User: The target is EagT6, a Pseudomonas aeruginosa protein associated with type VI secretion.

Its sequence is: MTLYRLHEADLEIPDAWQDQSINIFKLPASGPAREASFVISRDASQGDAPFADYVARQLENAEKQLPGFKLHKRWDINIHGHAAVLLDYQWQREGRDLMLRQVFIERRPAVLITTLTTTPADLPHHEPAWKQAMQTLVPRPTPS

The starting minibinder, 88 residues long, is: MEKMTFEQHIELLERVLAANADKLTGEGRNLMITKLSAGLIALQDDDATQEELYEQLRKGFREVMKSEGQLSPESMAEFDRIYREVMS

In silico complex, binder last:
Amino acid sequence: MTLYRLHEADLEIPDAWQDQSINIFKLPASGPAREASFVISRDASQGDAPFADYVARQLENAEKQLPGFKLHKRWDINIHGHAAVLLDYQWQREGRDLMLRQVFIERRPAVLITTLTTTPADLPHHEPAWKQAMQTLVPRPTPS
Amino acid sequence: MEKMTFEQHIELLERVLAANADKLTGEGRNLMITKLSAGLIALQDDDATQEELYEQLRKGFREVMKSEGQLSPESMAEFDRIYREVMS
């Protein structure tokens, strides 16, 4: 049994249960920019692999599977003692450009992933609110 | 036909991920989130029809399942069932 903490409540869950939760936020329109999506997800599949190898596999898969994939930025950063990687990339949906900003944050038992989805034109307008939110991100210690 | 709402799209994403949790690798799950979240952007296109959105979401799902070796008539039928329930 492991303590599982939600925003609203705590409960104990069996260790064999796999957390499939996501948090999805709508970013409101901002000036000329349309609404954007901010998703928080968890990936327990790193296992014993080095974090750099985990990120390389994610990036390679995105490059292989996303039409029109173009990496704009990669930053290796640290978030409160946790190794993290920021990726900015675009891909195309039916000929229209999408812009993603993903941050992979090494954490046990699961990598914490934040994904901003918008367009290349809209990203600058959403960036101030995104940055303000991310500056407050503090990973919780792994429950024992 | 009325366009999918943001709340319906959230429900679609949550249910698709839950229904396929044991079929997806970590990379596949992240790819599913990436491809289906494009639907949230597409909801805002005044020119896009609900049928076009449906087909794009379905195509994204198919591509992820194919990349994971999990594509089947059954997995596509499950996606369609979830979509219909969300839109009802």
């Amino acid at each position: 049994m492991t303590l599982y903490r939600l925003h609203e409540a705590d409960l104990e869950i069996p260790d064999a249960w796999q957390d499939q939760s996501i948090n999805i936020f709508k970013l409101p329109a901002s000036g000329p920019a349309r609404e954007a999506s901010f998703v928080i997800s968890r990936d327990a599949s790193q296992g014993d692999a080095p974090f750099a190898d985990y990120v390389a596999r994610q990036l390679e898969n995105a490059e292989k599977q996303l039409p029109g994939f173009k990496l704009h930025k990669r930053w290796d950063i640290n978030i409160h003692g946790h190794a993290a990687v920021l990726l900015d990339y675009q891909w195309q949906r039916e000929g229209r450009d999408l812009m993603l900003r993903q941050v992979f944050i090494e954490r046990r038992p699961a990598v914490l992933i934040t994904t901003l989805t918008t367009t290349p034109a809209d990203l600058p307008h959403h960036e101030p609110a995104w940055k303000q939110a991310m500056q407050t991100l503090v990973p919780r210690p792994t429950p024992s | 036909m009325e366009k999918m709402t943001f709340e319906q799209h959230i429900e679609l994403l949550e249910r698709v991920l839950a229904a396929n949790a044991d079929k997806l690798t970590g990379e596949g799950r992240n790819l599913m989130i990436t491809k289906l979240s494009a639907g949230l952007i597409a909801l805002q296109d005044d020119d896009a029809t609900q049928e076009e959105l449906y087909e794009q979401l379905r195509k994204g799902f198919r591509e992820v399942m194919k990349s994971e070796g999990q594509l089947s008539p059954e997995s596509m039928a499950e996606f369609d069932r979830i979509y219909r329930e969300v839109m009802s």

What site does it cover?

Advisor: It lies across a sheet with exposed hydrophobic side chains, including target I24, V39, W91, L98 and L100, bordered by a helix and several charged residues. Every structure and outcome here is computed, and none is confirmed by experiment. Swaps are always in the binder, and each variant is compared with the parent sequence, meaning the best design so far.

User: What do F6->E and R29->Q do to the strength of the complex?

Advisor: They are predicted to weaken it, so neither is kept. Binder E6 forms a salt bridge with target K26 but sits near the negative target E35. Binder R29 hydrogen-bonds to target Q20, including its backbone, whereas the shorter Q29 only grazes the surface. Either swap could be responsible.

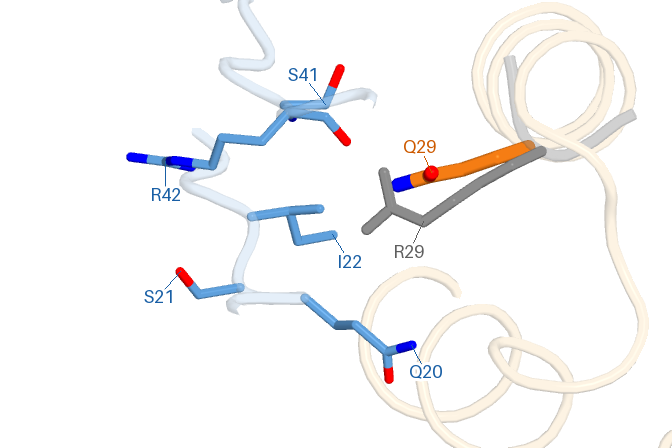
R29->Q near target Q20, I22 and R42, with the old side chain gray, the new one orange and target residues blue. Dashes in these pictures mark polar contacts in a single prediction; a bond that most other predictions lack is treated as absent in the text.

User: Could I10->A and L40->F weaken the interaction with the target?

Advisor: Unlikely; they are expected to strengthen it, and both enter the parent sequence. Binder A10 still touches target I24, while F40 gives up leucine's contact with target S37 and finds no stable partner. Binder F6 and I41 now reach that serine, so the helices may settle better against the sheet.

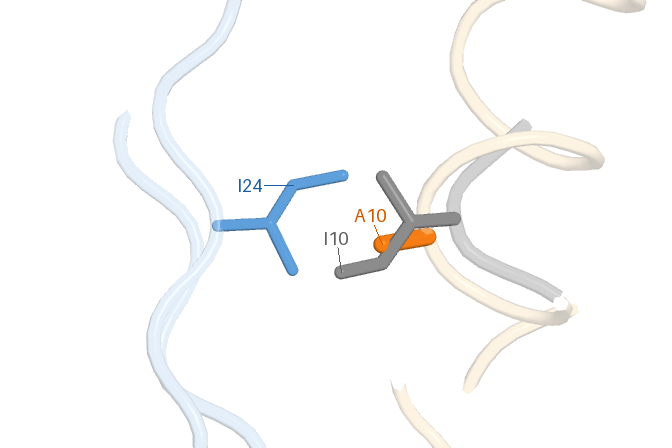
I10->A beside target I24.

User: Do L13->M and A38->I reduce the binder's affinity?

Advisor: No, they raise predicted affinity slightly, and both are carried forward. Binder M13 lies against target I22 and I24, as leucine does. The larger I38 keeps target L98 and exchanges target W91 for R93 and R96, whose long side chains offer some nonpolar surface. Neither swap can be credited alone.

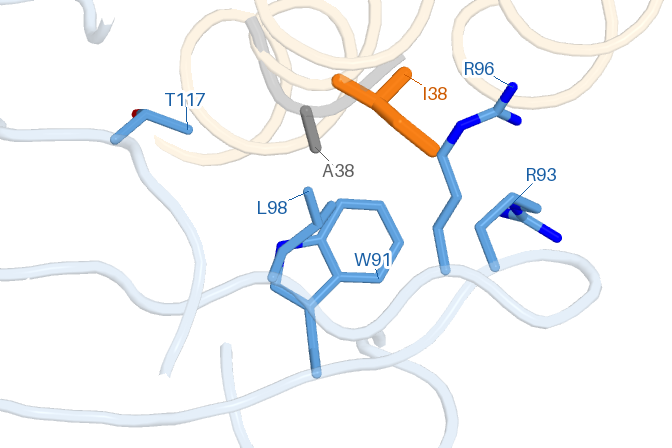
A38->I among target W91, R93, R96 and L98.

User: Tell me whether E27->A and T34->I leave binding better or worse than in the parent sequence.

Advisor: Neither; predicted binding is about equal, and the parent stays. Binder A27 loses the salt bridge to target R57. Binder I34 cannot make threonine's hydrogen bond to target Q102, but adds target W91 to its hydrophobic neighbours. Extra packing may offset the polar losses.

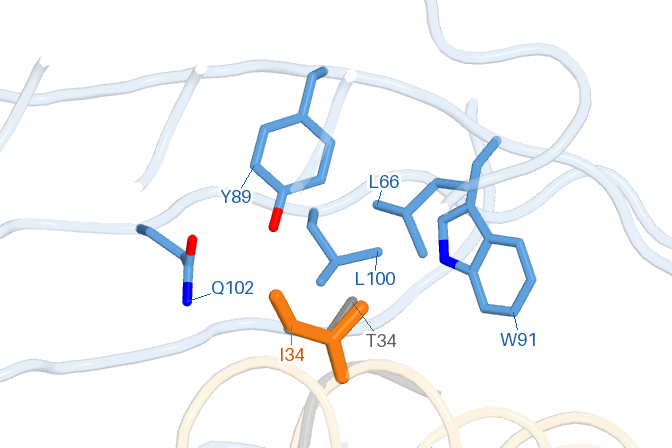
T34->I among target L66, W91, L100 and Q102.

User: How would L31->A with T34->I change the interaction?

Advisor: It is predicted to change little, so the swaps are left out. Binder L31 rests against target Q65 and L66, while alanine hardly reaches the target. Binder I34 again trades a hydrogen bond for contact with target W91, possibly compensating.

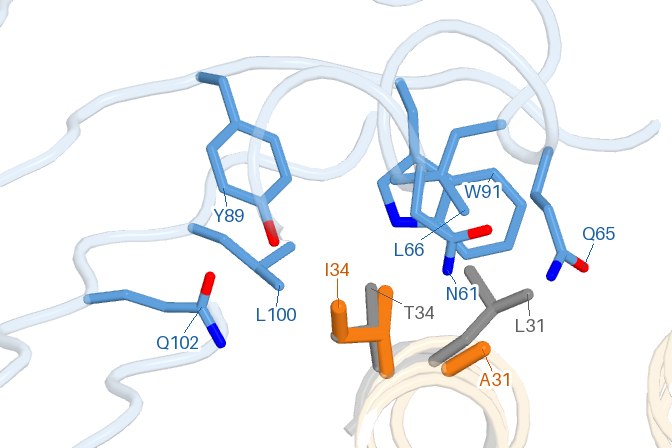
L31->A and T34->I with target Q65, L66, W91 and L100.

User: Identify the impact of T34->I and K35->F on binding strength.

Advisor: Modelled strength is essentially unaffected, and the parent stands. Binder F35 loses lysine's hydrogen bond to the backbone of target Q65, but lies against target R93 without charge repulsion. With I34 touching target W91 again, this more hydrophobic patch brings no evident advantage.

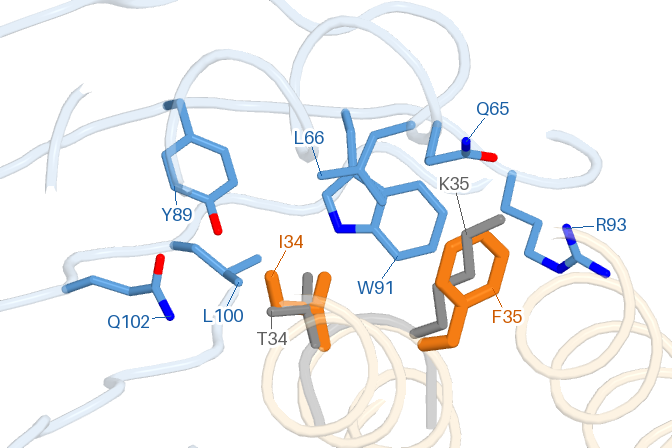
T34->I and K35->F near target Q65, L66, W91 and R93.

User: What do I38->Y and K59->W do to the strength of the complex?

Advisor: Nothing notable in the prediction, so neither is adopted. Binder Y38 adds contact with target W91 and hydrogen bonds to target R96 and the R93 backbone. Binder W59 replaces a positive charge near target R93 with a ring touching target P67, W91 and R93. These added contacts don't explain the flat result.

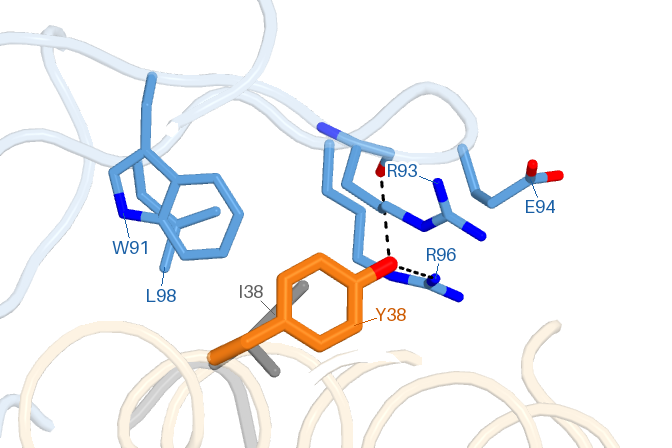
I38->Y beside target W91, R93, R96 and L98.

User: Could Q44->N and E63->R weaken the interaction?

Advisor: Yes, they are predicted to weaken it, and both are dropped. The shorter binder N44 keeps a hydrogen bond to the backbone of target E35 but no longer packs against that residue. Reversing the charge at binder position 63 removes a salt bridge to target R93. Either loss may contribute.

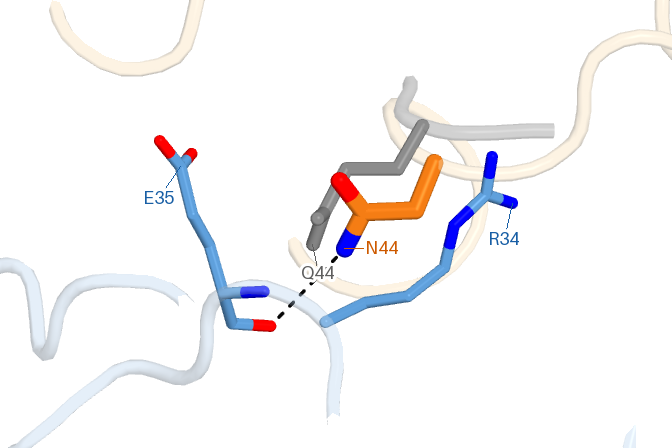
Q44->N next to target R34 and E35.

User: Do L31->M and K35->Q reduce affinity?

Advisor: No, computed affinity stays about level, and the parent is retained. Binder M31 extends leucine's contacts to target N61 and A62. Binder Q35 hydrogen-bonds to target Q65 and R93 but leaves target W91. The salt bridge from binder E63 also disappears, suggesting it is not essential.

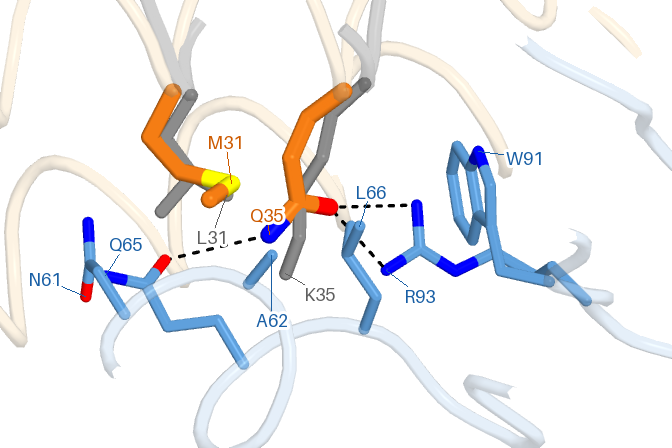
L31->M and K35->Q with target N61, A62, Q65 and R93.

User: Tell me whether F6->D and F40->L leave binding better or worse.

Advisor: Worse, by prediction, so they are set aside. Binder F6 spans target I24, F25, K26 and S37; aspartate keeps only the lysine, through a salt bridge, and approaches the like-charged target E35. Binder L40 loses target I24 but touches target K26, A36 and S37. Both variants with an acid at position 6 fare worse, hinting that a charge pair cannot replace the ring.

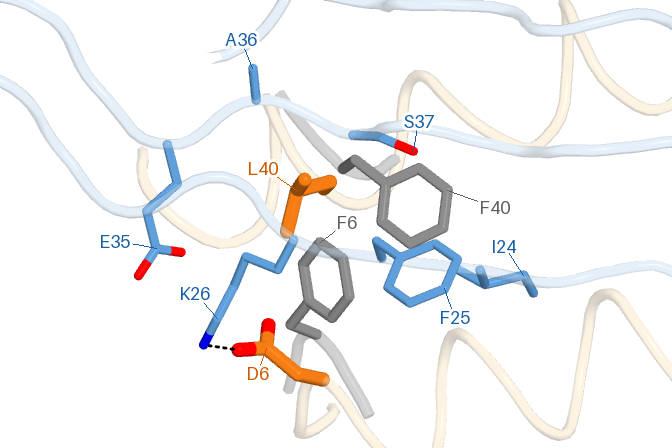
F6->D and F40->L against target I24, K26, E35 and S37.

User: How would E14->R and I38->A change the interaction?

Advisor: They aren't expected to change it, and the parent stays. Binder R14 keeps target I22 but loses target I24. Binder A38 withdraws from target R93 and R96 and touches target W91 and L98, so a small side chain appears adequate there.

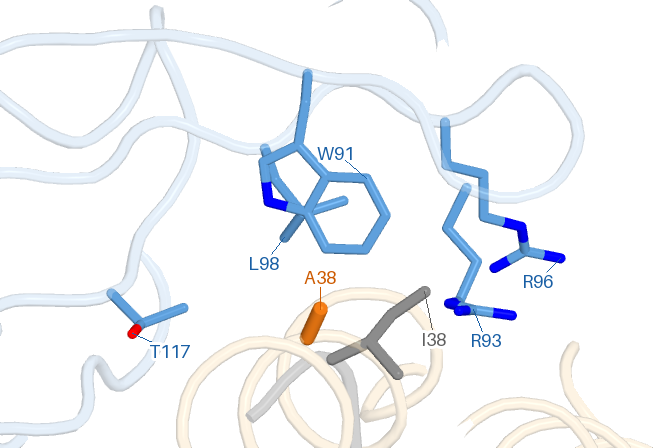
I38->A among target W91, R93, R96 and L98.

User: Identify the impact of E27->S and I33->W on binding strength.

Advisor: Predicted strength falls sharply, and the variant is discarded. Binder S27 replaces the salt bridge to target R57 with hydrogen bonds to target Q58 and N61. Binder I33 touches target V39; tryptophan also spreads onto target I22 and I24, while binder M13 and L17 lose target I22. Since an earlier variant tolerates alanine at 27, crowding by tryptophan seems the likelier cause.

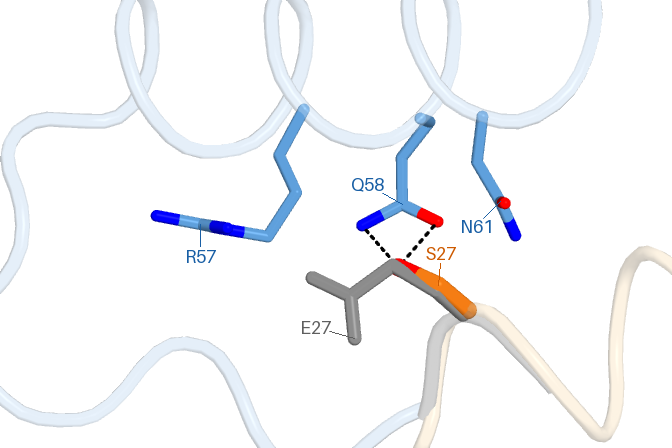
E27->S near target R57, Q58 and N61.

User: What do E7->Y and L31->H do to the strength of the complex?

Advisor: They weaken it greatly in the prediction, so neither is kept. Binder Y7 loses the salt bridge to target K26 and has no lasting contact. Binder H31 keeps target Q65 but loses target L66. Alanine also loses that contact without an overall penalty, so the cause may be histidine's polar ring, the missing salt bridge, or both.

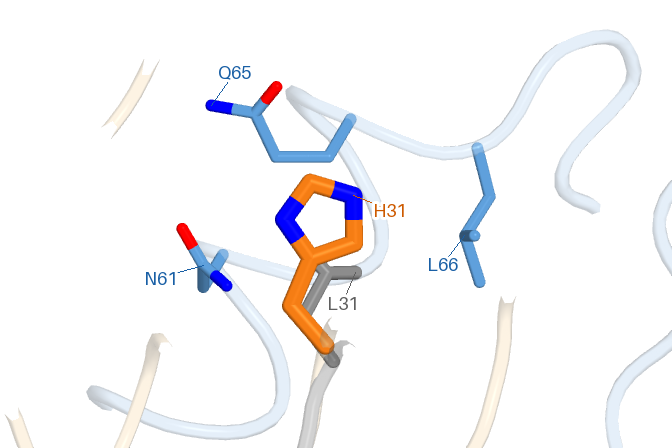
L31->H beside target N61, Q65 and L66.

User: Could I38->A and A48->E weaken the interaction?

Advisor: Unlikely; they are predicted to strengthen it slightly, and this variant becomes the parent sequence. Binder A38 touches target W91 instead of R93, R96 and L98. Where binder A48 only brushes the target, E48 forms a salt bridge with target R93. Binder D45 also gains bridges to target R34 and R93, and binder D47 to target R96. Alanine brings no gain when paired with R14, so the acidic loop plausibly helps, perhaps using the room alanine leaves.

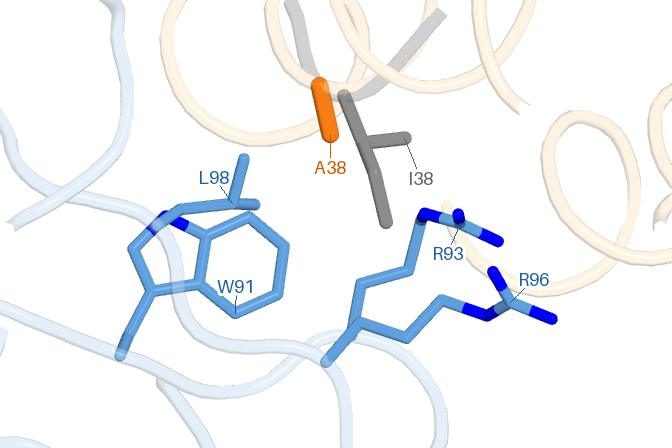
I38->A with target W91, R93, R96 and L98.

User: Do F40->L and M65->L reduce affinity?

Advisor: No, predicted affinity is about the same, and the parent stands. Binder L40 keeps target S37 but lacks the ring's contact with target I24. Neither residue at binder position 65 engages the target consistently. This tolerance points to D6 as the likelier problem in the earlier pairing with L40.

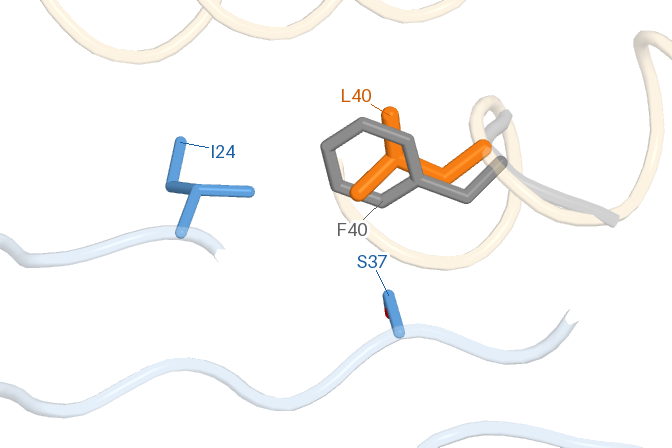
F40->L beside target I24 and S37.

User: Tell me whether M13->L and L36->F leave binding better or worse.

Advisor: Neither; modelled binding is about equal, so they are not carried forward. Binder L13 touches target I22 as methionine does, and position 36 has no regular partner before or after. Three salt bridges from binder D45 and D47 vanish, which cautions against valuing any one of them highly.

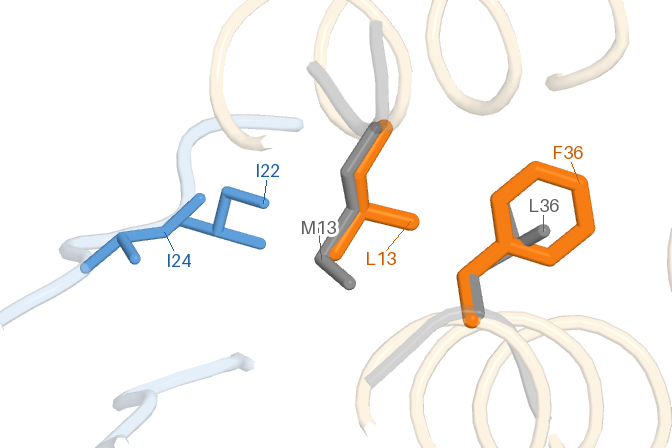
M13->L and L36->F with target I22 and I24.

User: How would E27->A and T34->I change the interaction in this parent sequence?

Advisor: Again, no real change is predicted, and the parent stays. Binder A27 gives up the salt bridge to target R57. Binder I34 keeps threonine's packing against target L66, W91 and L100 but loses the hydrogen bond to target Q102. Both polar links appear dispensable in this pairing.

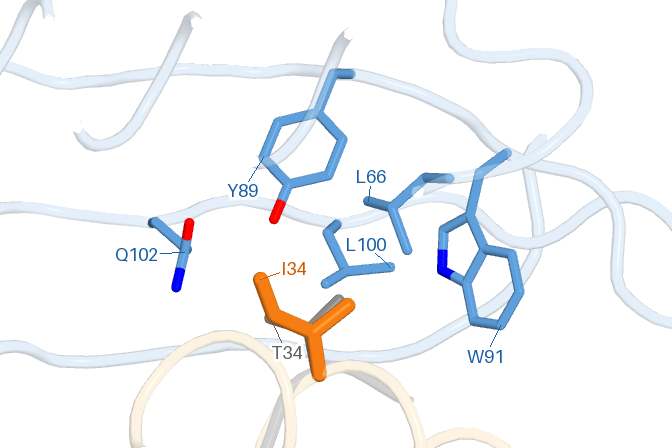
T34->I surrounded by target L66, W91, L100 and Q102.

User: Identify the impact of M13->K and I33->Y on binding strength.

Advisor: Computed strength drops steeply, and both are rejected. Binder position 13 shifts from target I22 to I24, bringing a charge onto a hydrophobic patch. Binder Y33 presses against target I22 and S41, which isoleucine only skims, and binder L17 loses target I22. That resembles the tryptophan variant and suggests crowding, though the lysine may also cost.

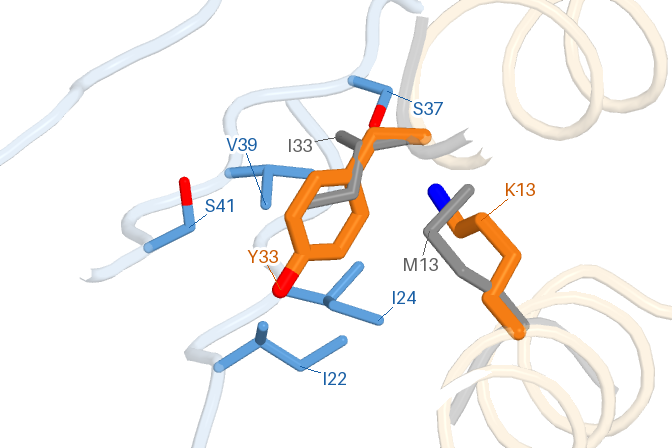
M13->K and I33->Y near target I22, I24, V39 and S41.

User: What do T34->Y and Q44->Y do to the strength of the complex?

Advisor: They are predicted to weaken it, so the parent remains. Binder Y34 still hydrogen-bonds to target Q102 but loses target L66 and W91, while binder Y44 keeps glutamine's neighbours, target R34 and E35. Tyrosine may be too large at 34, although the swaps aren't separated.

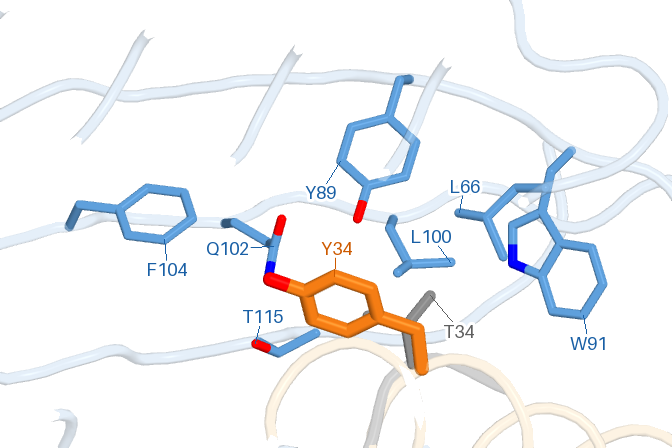
T34->Y among target L66, W91, L100 and Q102.

User: Which design ranks best overall?

Advisor: The one carrying I10->A, L13->M, L40->F and A48->E, with position 38 back at alanine. It is predicted to bind far better than the start.

Its sequence is: MEKMTFEQHAELMERVLAANADKLTGEGRNLMITKLSAGFIALQDDDETQEELYEQLRKGFREVMKSEGQLSPESMAEFDRIYREVMS

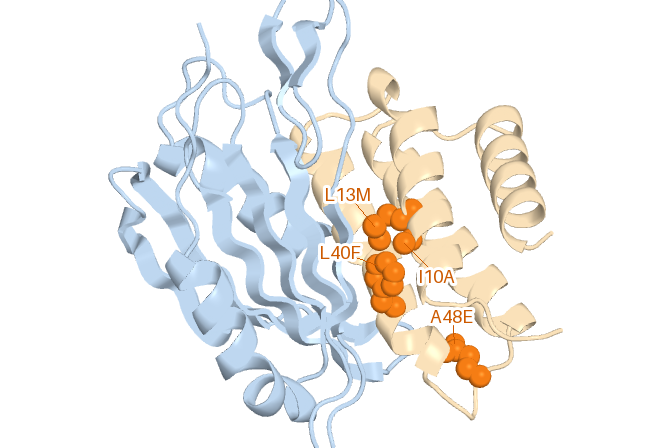
The final complex, with the target pale blue, the binder pale orange and side chains that differ from the start as orange spheres.

User: What does this target want from a binder?

Advisor: The predictions favor a closely fitted hydrophobic centre with a polar rim, though paired swaps leave individual roles inferred. On the binder's first helix, that means aromatic F6, small A10, methionine or leucine at 13, and L17, together covering target I22 through K26. On the second, it means moderate or small side chains: I33, threonine or isoleucine at 34, A38 and I41. Position 38 also tolerates larger residues, and 40 accepts phenylalanine or leucine.

Around the rim, they favor keeping hydrogen bonds from binder R29 to target Q20 and from binder Q44 to target E35. Acidic residues suit binder position 7, opposite target K26, and loop positions 45, 47 and 48, opposite target R34, R93 and R96.

The choices to avoid most are large aromatics at binder position 33, lysine at 13, and histidine at 31 combined with loss of E7. The predictions also disfavor variants with an acid at 6, asparagine at 44 with arginine at 63, or tyrosines at both 34 and 44.